Student: What is the target, and where does the binder sit?

Tutor: It is a DUF7673 domain-containing protein from Pseudomonas. The site is a mostly helical surface of leucines and aromatic rings, bordered by charged residues.

Student: Here is the target: MPQAQPAGEKNLFDALVQYQCAQTSKELLEAGPRALARLVPIALREAGESRVVGRFLLGLHDAQAHPFALTDLRSLDIGVFEDCLCVLYLAFLNERAVQNYLPRGRMIFNQLREYWA

And the starting design, an 80-residue minibinder: NSLRQQLMLKRRLAQIFRFLIIAINNKIAILEQTGEPGAEERIEKLEAKKRWFERELEMFEEEVAELEVEVAEEEAAQGN

Backbone model:
Amino acid sequence: MPQAQPAGEKNLFDALVQYQCAQTSKELLEAGPRALARLVPIALREAGESRVVGRFLLGLHDAQAHPFALTDLRSLDIGVFEDCLCVLYLAFLNERAVQNYLPRGRMIFNQLREYWA
Amino acid sequence: NSLRQQLMLKRRLAQIFRFLIIAINNKIAILEQTGEPGAEERIEKLEAKKRWFERELEMFEEEVAELEVEVAEEEAAQGN
């Protein structure tokens, strides 16, 4: 059990957590657009991971129309899983729609709907 | 995927959600302090997202705890 600690130690712990959060946010938000660009061609193939990635992207775009169970990400290769985490972070923290990070994003998401909706 | 790999992936997802919740709280605090027009509506949307993440994180943490038990049982059976 943690005992009552001096206030200085609690403030240091809180500052460390805030610093780690800021670094993680910076890294994932910076990596997110490239991760999204890598995921799109995977989702537009007819490979084994394509359905999971495609439905994940549709869920980020329109969660009401395309509900997605995040536990399905466990089936992905680790590199694809990591890219999905970057995009998830980007989509939920930024207030910019996910398709607007992509050239021709509207067209891409129309095609994703045709394939996986 | 091995039980250890499943555990690692679920822990990573839970950690991302923990950091998302912290980041959302920080964003809400900034919006409250600046008080720009439209801040209240943006805060309401962020709080709704945060509530959803908090529910999902609770489930993930239960699943992590279950996987931790399974991994420990598997390793004990192997004599590790």
């Amino acid at each position: 059990m943690p005992q009552a600690q001096p206030a200085g130690e609690k403030n240091l712990f809180d500052a460390l957590v805030q610093y780690q959060c800021a670094q993680t946010s910076k890294e994932l938000l910076e990596a997110g657009p490239r991760a999204l660009a890598r995921l799109v061609p995977i989702a537009l193939r007819e490979a084994g991971e394509s359905r999971v990635v495609g439905r994940f992207l549709l869920g980020l775009h329109d969660a009401q129309a395309h509900p997605f169970a995040l536990t399905d990400l466990r089936s992905l290769d680790i590199g694809v899983f990591e890219d999905c985490l970057c995009v998830l972070y980007l989509a939920f923290l930024n207030e910019r729609a996910v398709q607007n990070y992509l050239p021709r994003g509207r067209m891409i998401f129309n095609q994703l709907r045709e394939y996986w909706a | 995927n091995s039980l250890r790999q499943q555990l690692m992936l679920k822990r990573r997802l839970a950690q991302i959600f923990r950091f998302l919740i912290i980041a959302i709280n920080n964003k809400i605090a900034i919006l409250e302090q600046t008080g720009e027009p439209g801040a209240e509506e943006r805060i309401e949307k962020l709080e709704a997202k945060k509530r959803w993440f908090e529910r999902e994180l609770e489930m993930f943490e239960e699943e992590v705890a279950e996987l931790e038990v399974e991994v420990a049982e598997e390793e004990a059976a192997q004599g590790n």

How should I read the results?

Tutor: Every structure and effect on binding is a model's prediction, with nothing measured. Each round changes the binder and is compared with the baseline, the best design so far.

Student: Is binding enhanced by p.Phe17Leu + p.Phe19Met?

Tutor: No, predicted binding is greatly diminished. In the binder's first helix, Phe17 rests against target Leu70 and Leu88, and Phe19 against target Gln20, Cys21 and Thr24. The variant has no reliable placement, and with both rings removed together, neither change can be singled out.

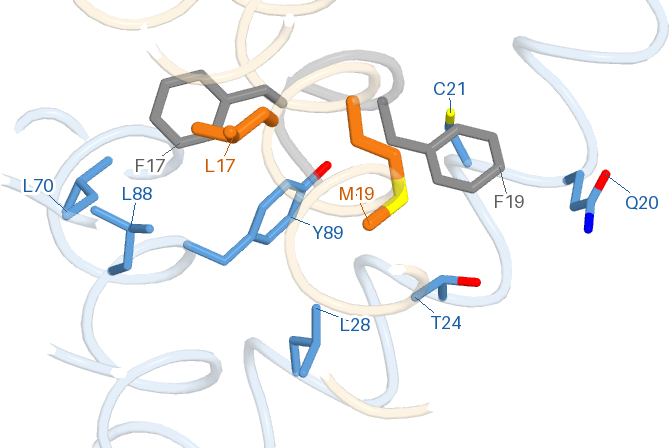
p.Phe17Leu + p.Phe19Met, with old side chains gray, new ones orange, and target residues including Cys21, Leu70 and Leu88 blue. In every panel, a dashed line is a polar contact in that particular model; the text counts only contacts that most of the models share.

Student: Does p.Leu13Gly + p.Ile16Met bind more tightly than the baseline?

Tutor: No, far less tightly in the prediction. Binder Leu13 grazes target Leu70 and Leu85, while binder Ile16 lies against target Leu85 and Tyr89. Glycine may loosen the helix and flexible methionine may fit less snugly, but the new contacts are uncertain.

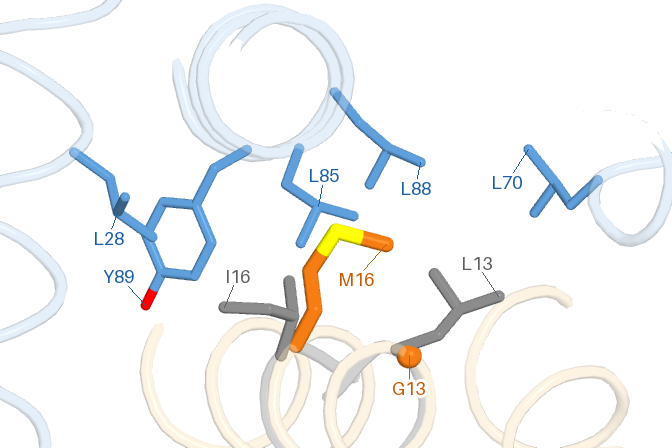
p.Leu13Gly + p.Ile16Met, overlaid on the baseline pose, with target Leu70, Leu85 and Tyr89.

Student: Is p.Leu9Tyr + p.Arg12Trp favourable or unfavourable for binding?

Tutor: Strongly unfavourable, as modelled. Binder Leu9 and Arg12 both meet target Phe81, and the arginine forms a salt bridge with target Glu82. No dependable complex emerges. Tryptophan cannot keep that charge pairing, and the bulky rings may crowd the patch.

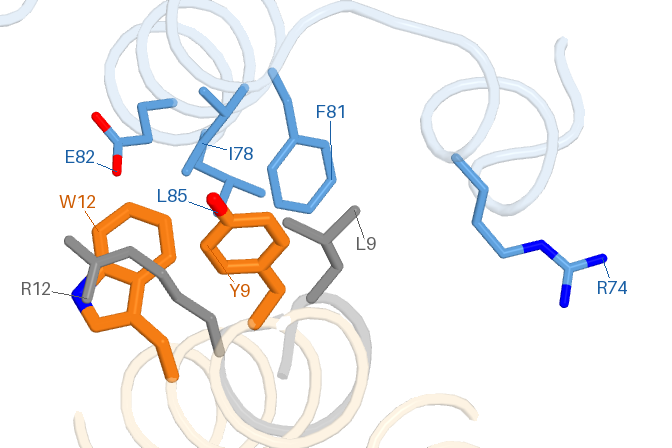
p.Leu9Tyr + p.Arg12Trp beside target Arg74, Phe81 and Glu82.

Student: Is p.Ile16Tyr harmful or helpful?

Tutor: Very harmful, the prediction suggests. Binder Ile16 fits against target Leu85 and Tyr89, whereas the tyrosine variant cannot be placed with confidence. This change stands alone, so the position probably lacks room for a long, polar-tipped ring.

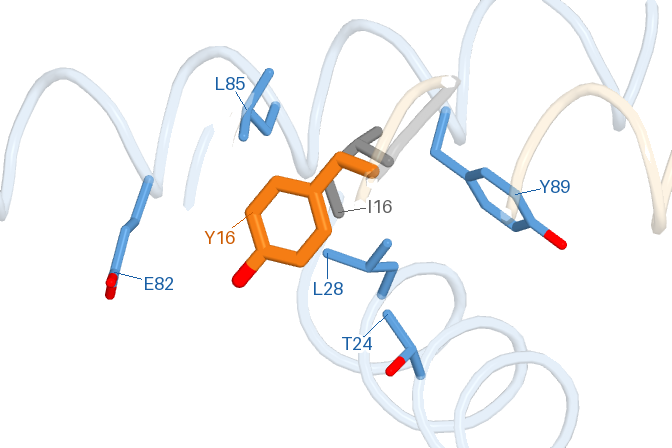
p.Ile16Tyr among target Leu28, Leu85 and Tyr89.

Student: Does p.Lys10Arg + p.Phe17Gln enhance binding?

Tutor: No, computed binding falls sharply, leaving the arrangement unresolved. Binder Lys10 sits near the similarly charged target Arg74, and arginine would preserve that repulsion. Glutamine, meanwhile, offers a polar amide to target Leu70 and Leu88, probably a poor replacement for a nonpolar ring.

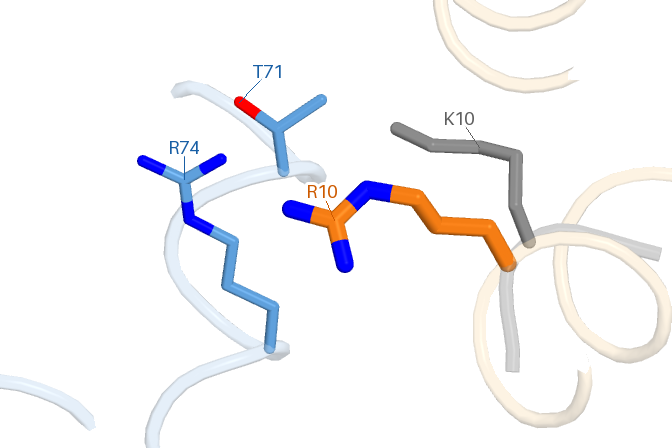
p.Lys10Arg near target Thr71 and Arg74.

Student: Does p.Asn1Gln + p.Lys27Phe hold the target more tightly?

Tutor: No, it is predicted to hold much less tightly. Binder Asn1 hydrogen-bonds to the backbone of target Arg74. Binder Lys27 does so with target Leu93 and also pairs with target Glu95. Phenylalanine can do neither job, though without a trustworthy pose either change could be responsible.

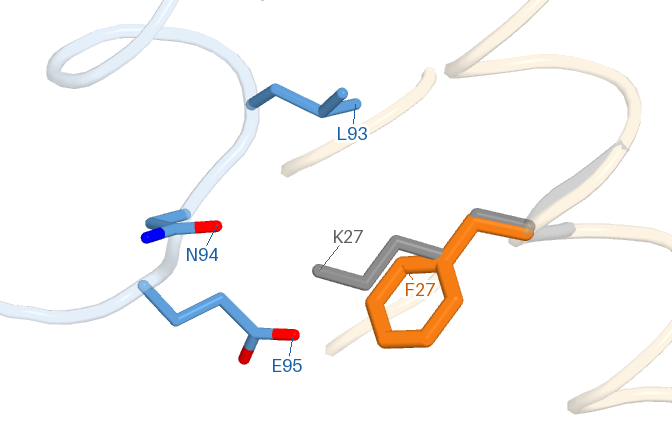
p.Lys27Phe, superimposed on the baseline pose, with target Leu93, Asn94 and Glu95.

Student: Would you call p.Leu20Tyr + p.Phe53Tyr favourable or unfavourable?

Tutor: Highly unfavourable in the model. Binder Leu20 contacts target Tyr89, and Phe53, in the binder's second helix, contacts target Phe92. The variant finds no convincing fit. Both changes add bulk and a hydroxyl, which is costly to bury without a partner.

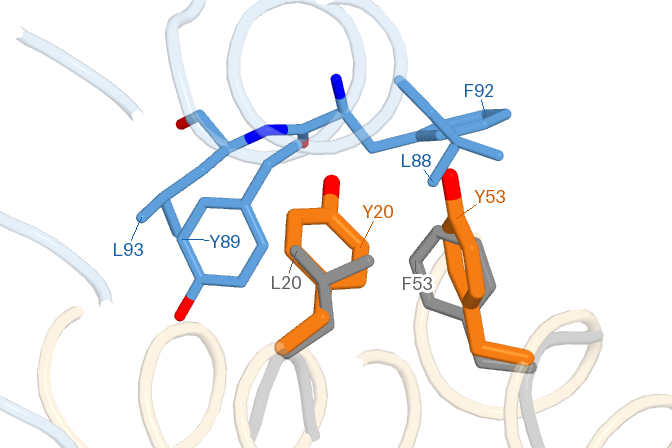
p.Leu20Tyr + p.Phe53Tyr, overlaid on the baseline pose, with target Tyr89 and Phe92.

Student: Does p.Leu13Lys + p.Lys49His harm or help?

Tutor: It harms predicted binding severely. Binder Leu13 only brushes target Leu70 and Leu85, as binder Lys49 does target Ala91, Phe92 and Asn94. The new contacts are unclear, but a charge among those leucines could be costly even where contact is light.

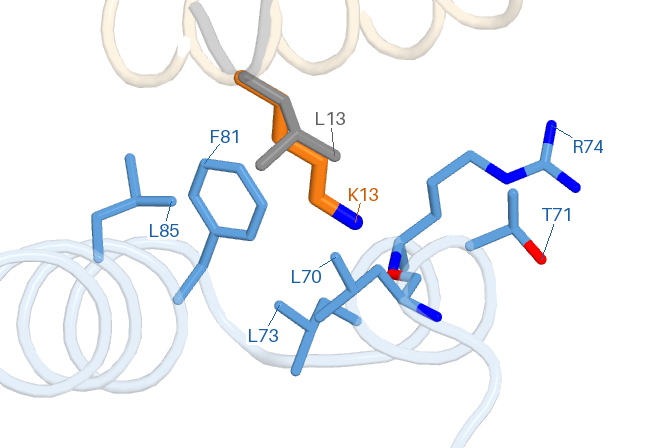
p.Leu13Lys, laid over the baseline pose, with target Leu70, Phe81 and Leu85.

Student: Is binding enhanced by p.Ile22Val + p.Ile24Leu?

Tutor: No, it is expected to be much diminished, with no settled pose. Binder Ile22 leans on target Cys21, and binder Ile24 just reaches target Leu93. These contacts do not explain so large a loss from such conservative changes.

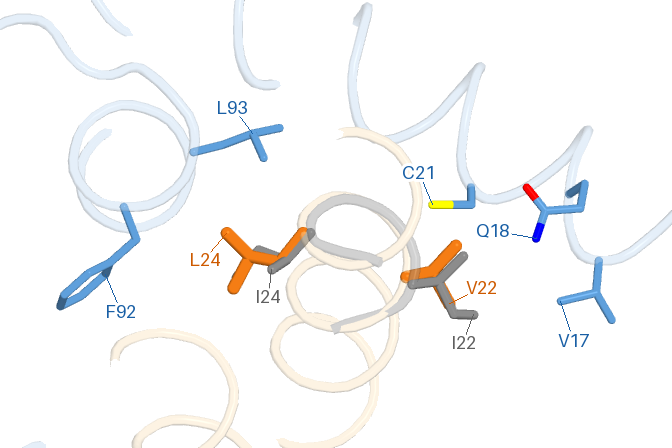
p.Ile22Val + p.Ile24Leu, overlaid on the baseline pose, with target Cys21 and Leu93.

Student: Does p.Glu56Gln bind more tightly than the baseline?

Tutor: No, far less tightly, as computed. Binder Glu56 has no persistent contact with the target, yet neutralising it leaves the binder's placement in doubt. The contacts offer no explanation.

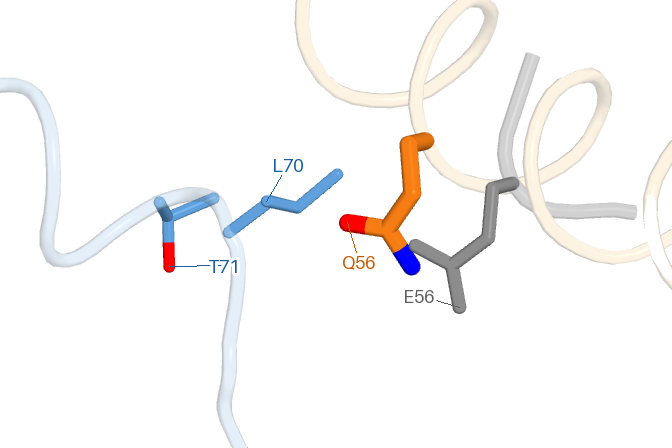
p.Glu56Gln near target Leu70 and Thr71.

Student: Is p.Phe53Val favourable or unfavourable?

Tutor: Strongly favourable in the prediction, so it becomes the baseline. Valine keeps the contact with target Phe92, which binder Trp52 now also reaches, while binder Ile16 gains target Leu28. The smaller side chain plausibly relieves crowding and lets both helices settle against the target.

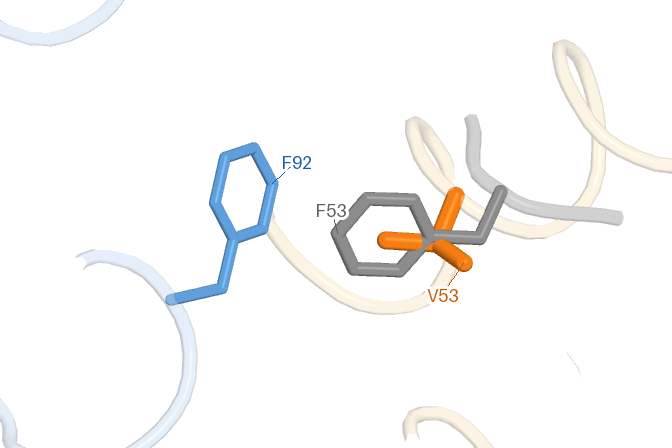
p.Phe53Val beside target Phe92.

Student: Is p.Gln6Glu + p.Ala23Tyr harmful or helpful?

Tutor: Very harmful to modelled binding. Binder Gln6 skims target Arg74, and the little binder Ala23 tucks against target Leu93. Tyrosine may be too large there, but the variant's geometry is uncertain and the glutamate may contribute.

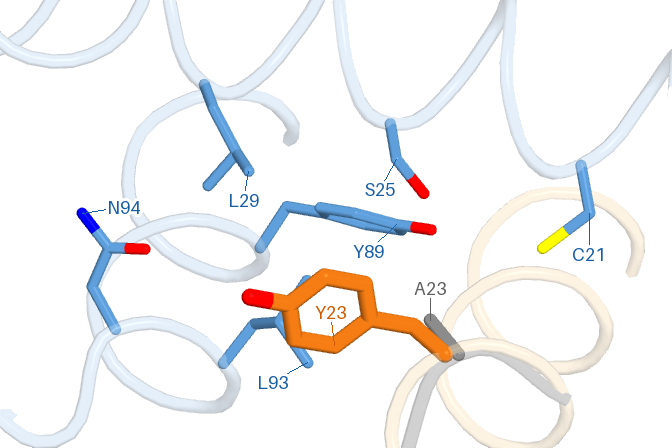
p.Ala23Tyr, superimposed on the baseline pose, with target Cys21, Tyr89 and Leu93.

Student: Does p.Lys10Leu + p.Glu56Gln enhance binding?

Tutor: Yes, predicted binding is enhanced, and both changes join the baseline. Binder Leu10 meets target Thr71 and removes the positive charge near target Arg74, while binder position 56 still only grazes target Leu70. Binder Asn1 gains hydrogen bonds to the target backbone at Ser75 and Leu76, although binder Lys27 loses its hydrogen bond and salt bridge. Relief of repulsion is a plausible reason, but the earlier loss with p.Glu56Gln alone comes from a different baseline, so the credit cannot be divided.

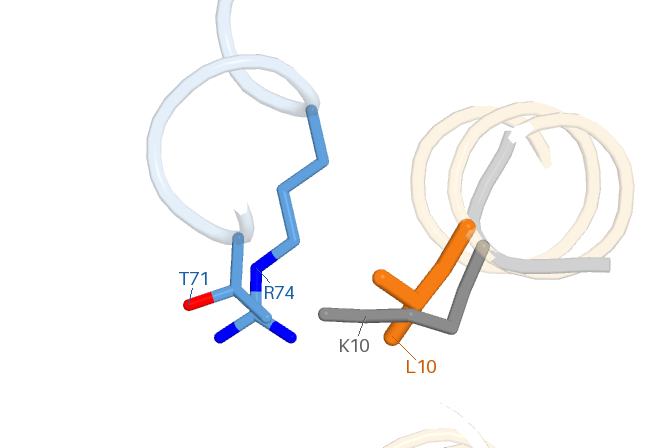
p.Lys10Leu with target Thr71 and Arg74.

Student: Does p.Leu13Ile + p.Arg42Lys bind more tightly?

Tutor: No, about as tightly in the model, so the baseline stays. Binder position 13 shifts from target Leu70 to Phe81, binder position 42 loses its salt bridge with target Glu95, and binder Asn1 loses its recent gains. These contacts may matter little, or the effects may offset each other.

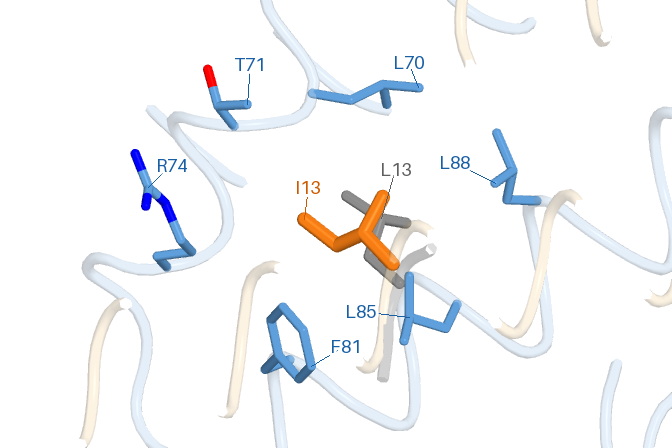
p.Leu13Ile among target Leu70, Phe81 and Leu85.

Student: Is p.Gln5Glu + p.Ala23Phe favourable or unfavourable?

Tutor: Unfavourable, as predicted. Binder position 5 loses its faint contact with target Leu76 and Ile78. Phenylalanine still touches target Leu93, as alanine does, but binder Lys27 stops packing there and binder Asn1 lets go of target Ser75. Again, a ring at binder position 23 may displace its neighbours.

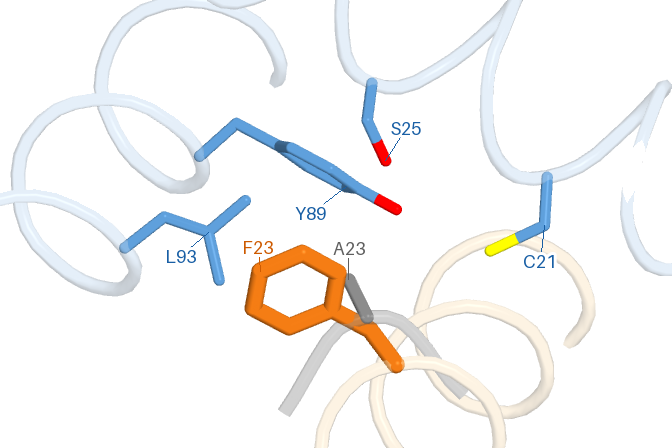
p.Ala23Phe beside target Cys21, Tyr89 and Leu93.

Student: Is p.Phe17Leu + p.Phe60Val harmful or helpful?

Tutor: Helpful, according to the prediction, and both enter the baseline. Binder position 17 keeps target Leu70 but releases Leu88, and binder position 60 keeps target Thr71 but releases Leu70. Binder Leu10, Leu13 and Leu20 gain target Arg74, Phe81 and Leu88 respectively, while binder Asn1, Lys27 and Lys49 give up some contact. Smaller side chains may allow closer packing overall. The loss in the first round may therefore reflect p.Phe19Met or the different surroundings.

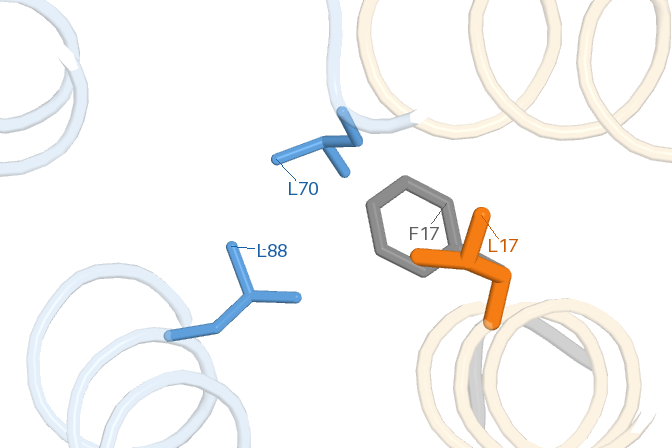
p.Phe17Leu with target Leu70 and Leu88.

Student: Is binding enhanced by p.Asn1Tyr + p.Arg12Lys?

Tutor: No, computed binding is essentially unaltered, and neither change is kept. Binder position 1 trades hydrogen bonds to the target backbone at Arg74 and Leu76 for one to target Asp77, with packing on that residue and Leu76. Binder Lys12 still lies along target Phe81 and Leu85 but lacks the salt bridge, and binder Met59 gains target Ala69. Gains and losses may cancel.

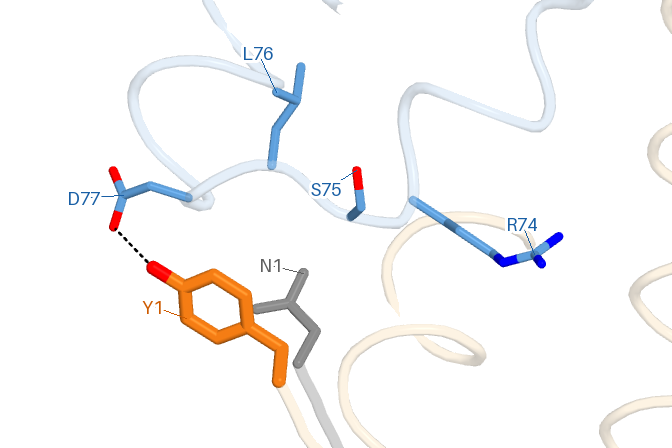
p.Asn1Tyr beside target Arg74, Ser75, Leu76 and Asp77.

Student: Which design comes out best overall?

Tutor: The one carrying p.Lys10Leu + p.Phe17Leu + p.Phe53Val + p.Glu56Gln + p.Phe60Val, which is predicted to bind far better than the start, with a confidently modelled interface. Its sequence is: NSLRQQLMLLRRLAQILRFLIIAINNKIAILEQTGEPGAEERIEKLEAKKRWVERQLEMVEEEVAELEVEVAEEEAAQGN

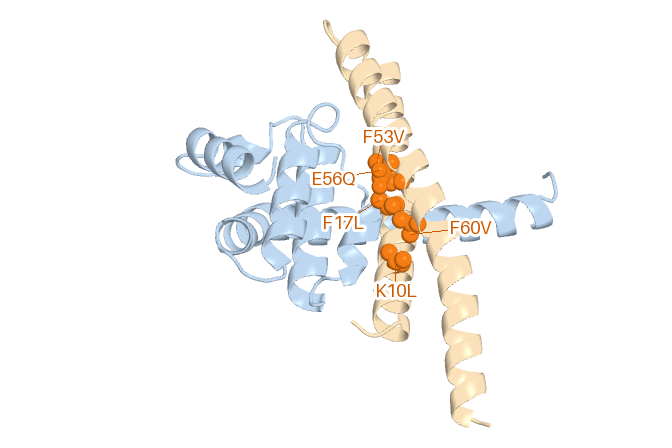
The whole final complex, with the target pale blue, the binder pale orange, and side chains that differ from the start as orange spheres.

Student: What does this target want from a binder?

Tutor: The predictions favour a nonpolar centre built largely from modest side chains. Binder Leu9, Leu13, Ile16, Leu17 and Leu20 cover target Leu70, Phe81, Leu85, Leu88 and Tyr89, while binder Val53 and Val60 meet target Phe92 and Thr71. Rings remain at binder Phe19, against target Cys21, and binder Trp52, against target Leu70 and Phe92. The clearest single-change evidence supports valine over phenylalanine at binder position 53 and isoleucine over tyrosine at 16.

At the rim, the favoured design pairs binder Arg12 with target Glu82, binder Lys27 and Arg42 with target Glu95, and binder Glu63 with target Arg74, though some pairings appear dispensable. It keeps binder position 10 uncharged, and binder Gln56, whose value depends on context, hydrogen-bonds to the target backbone.

Mostly through paired changes, the predictions also argue against rings at binder positions 16 and 23, glycine or lysine at 13, a polar side chain at 17, and positive charge facing target Arg74.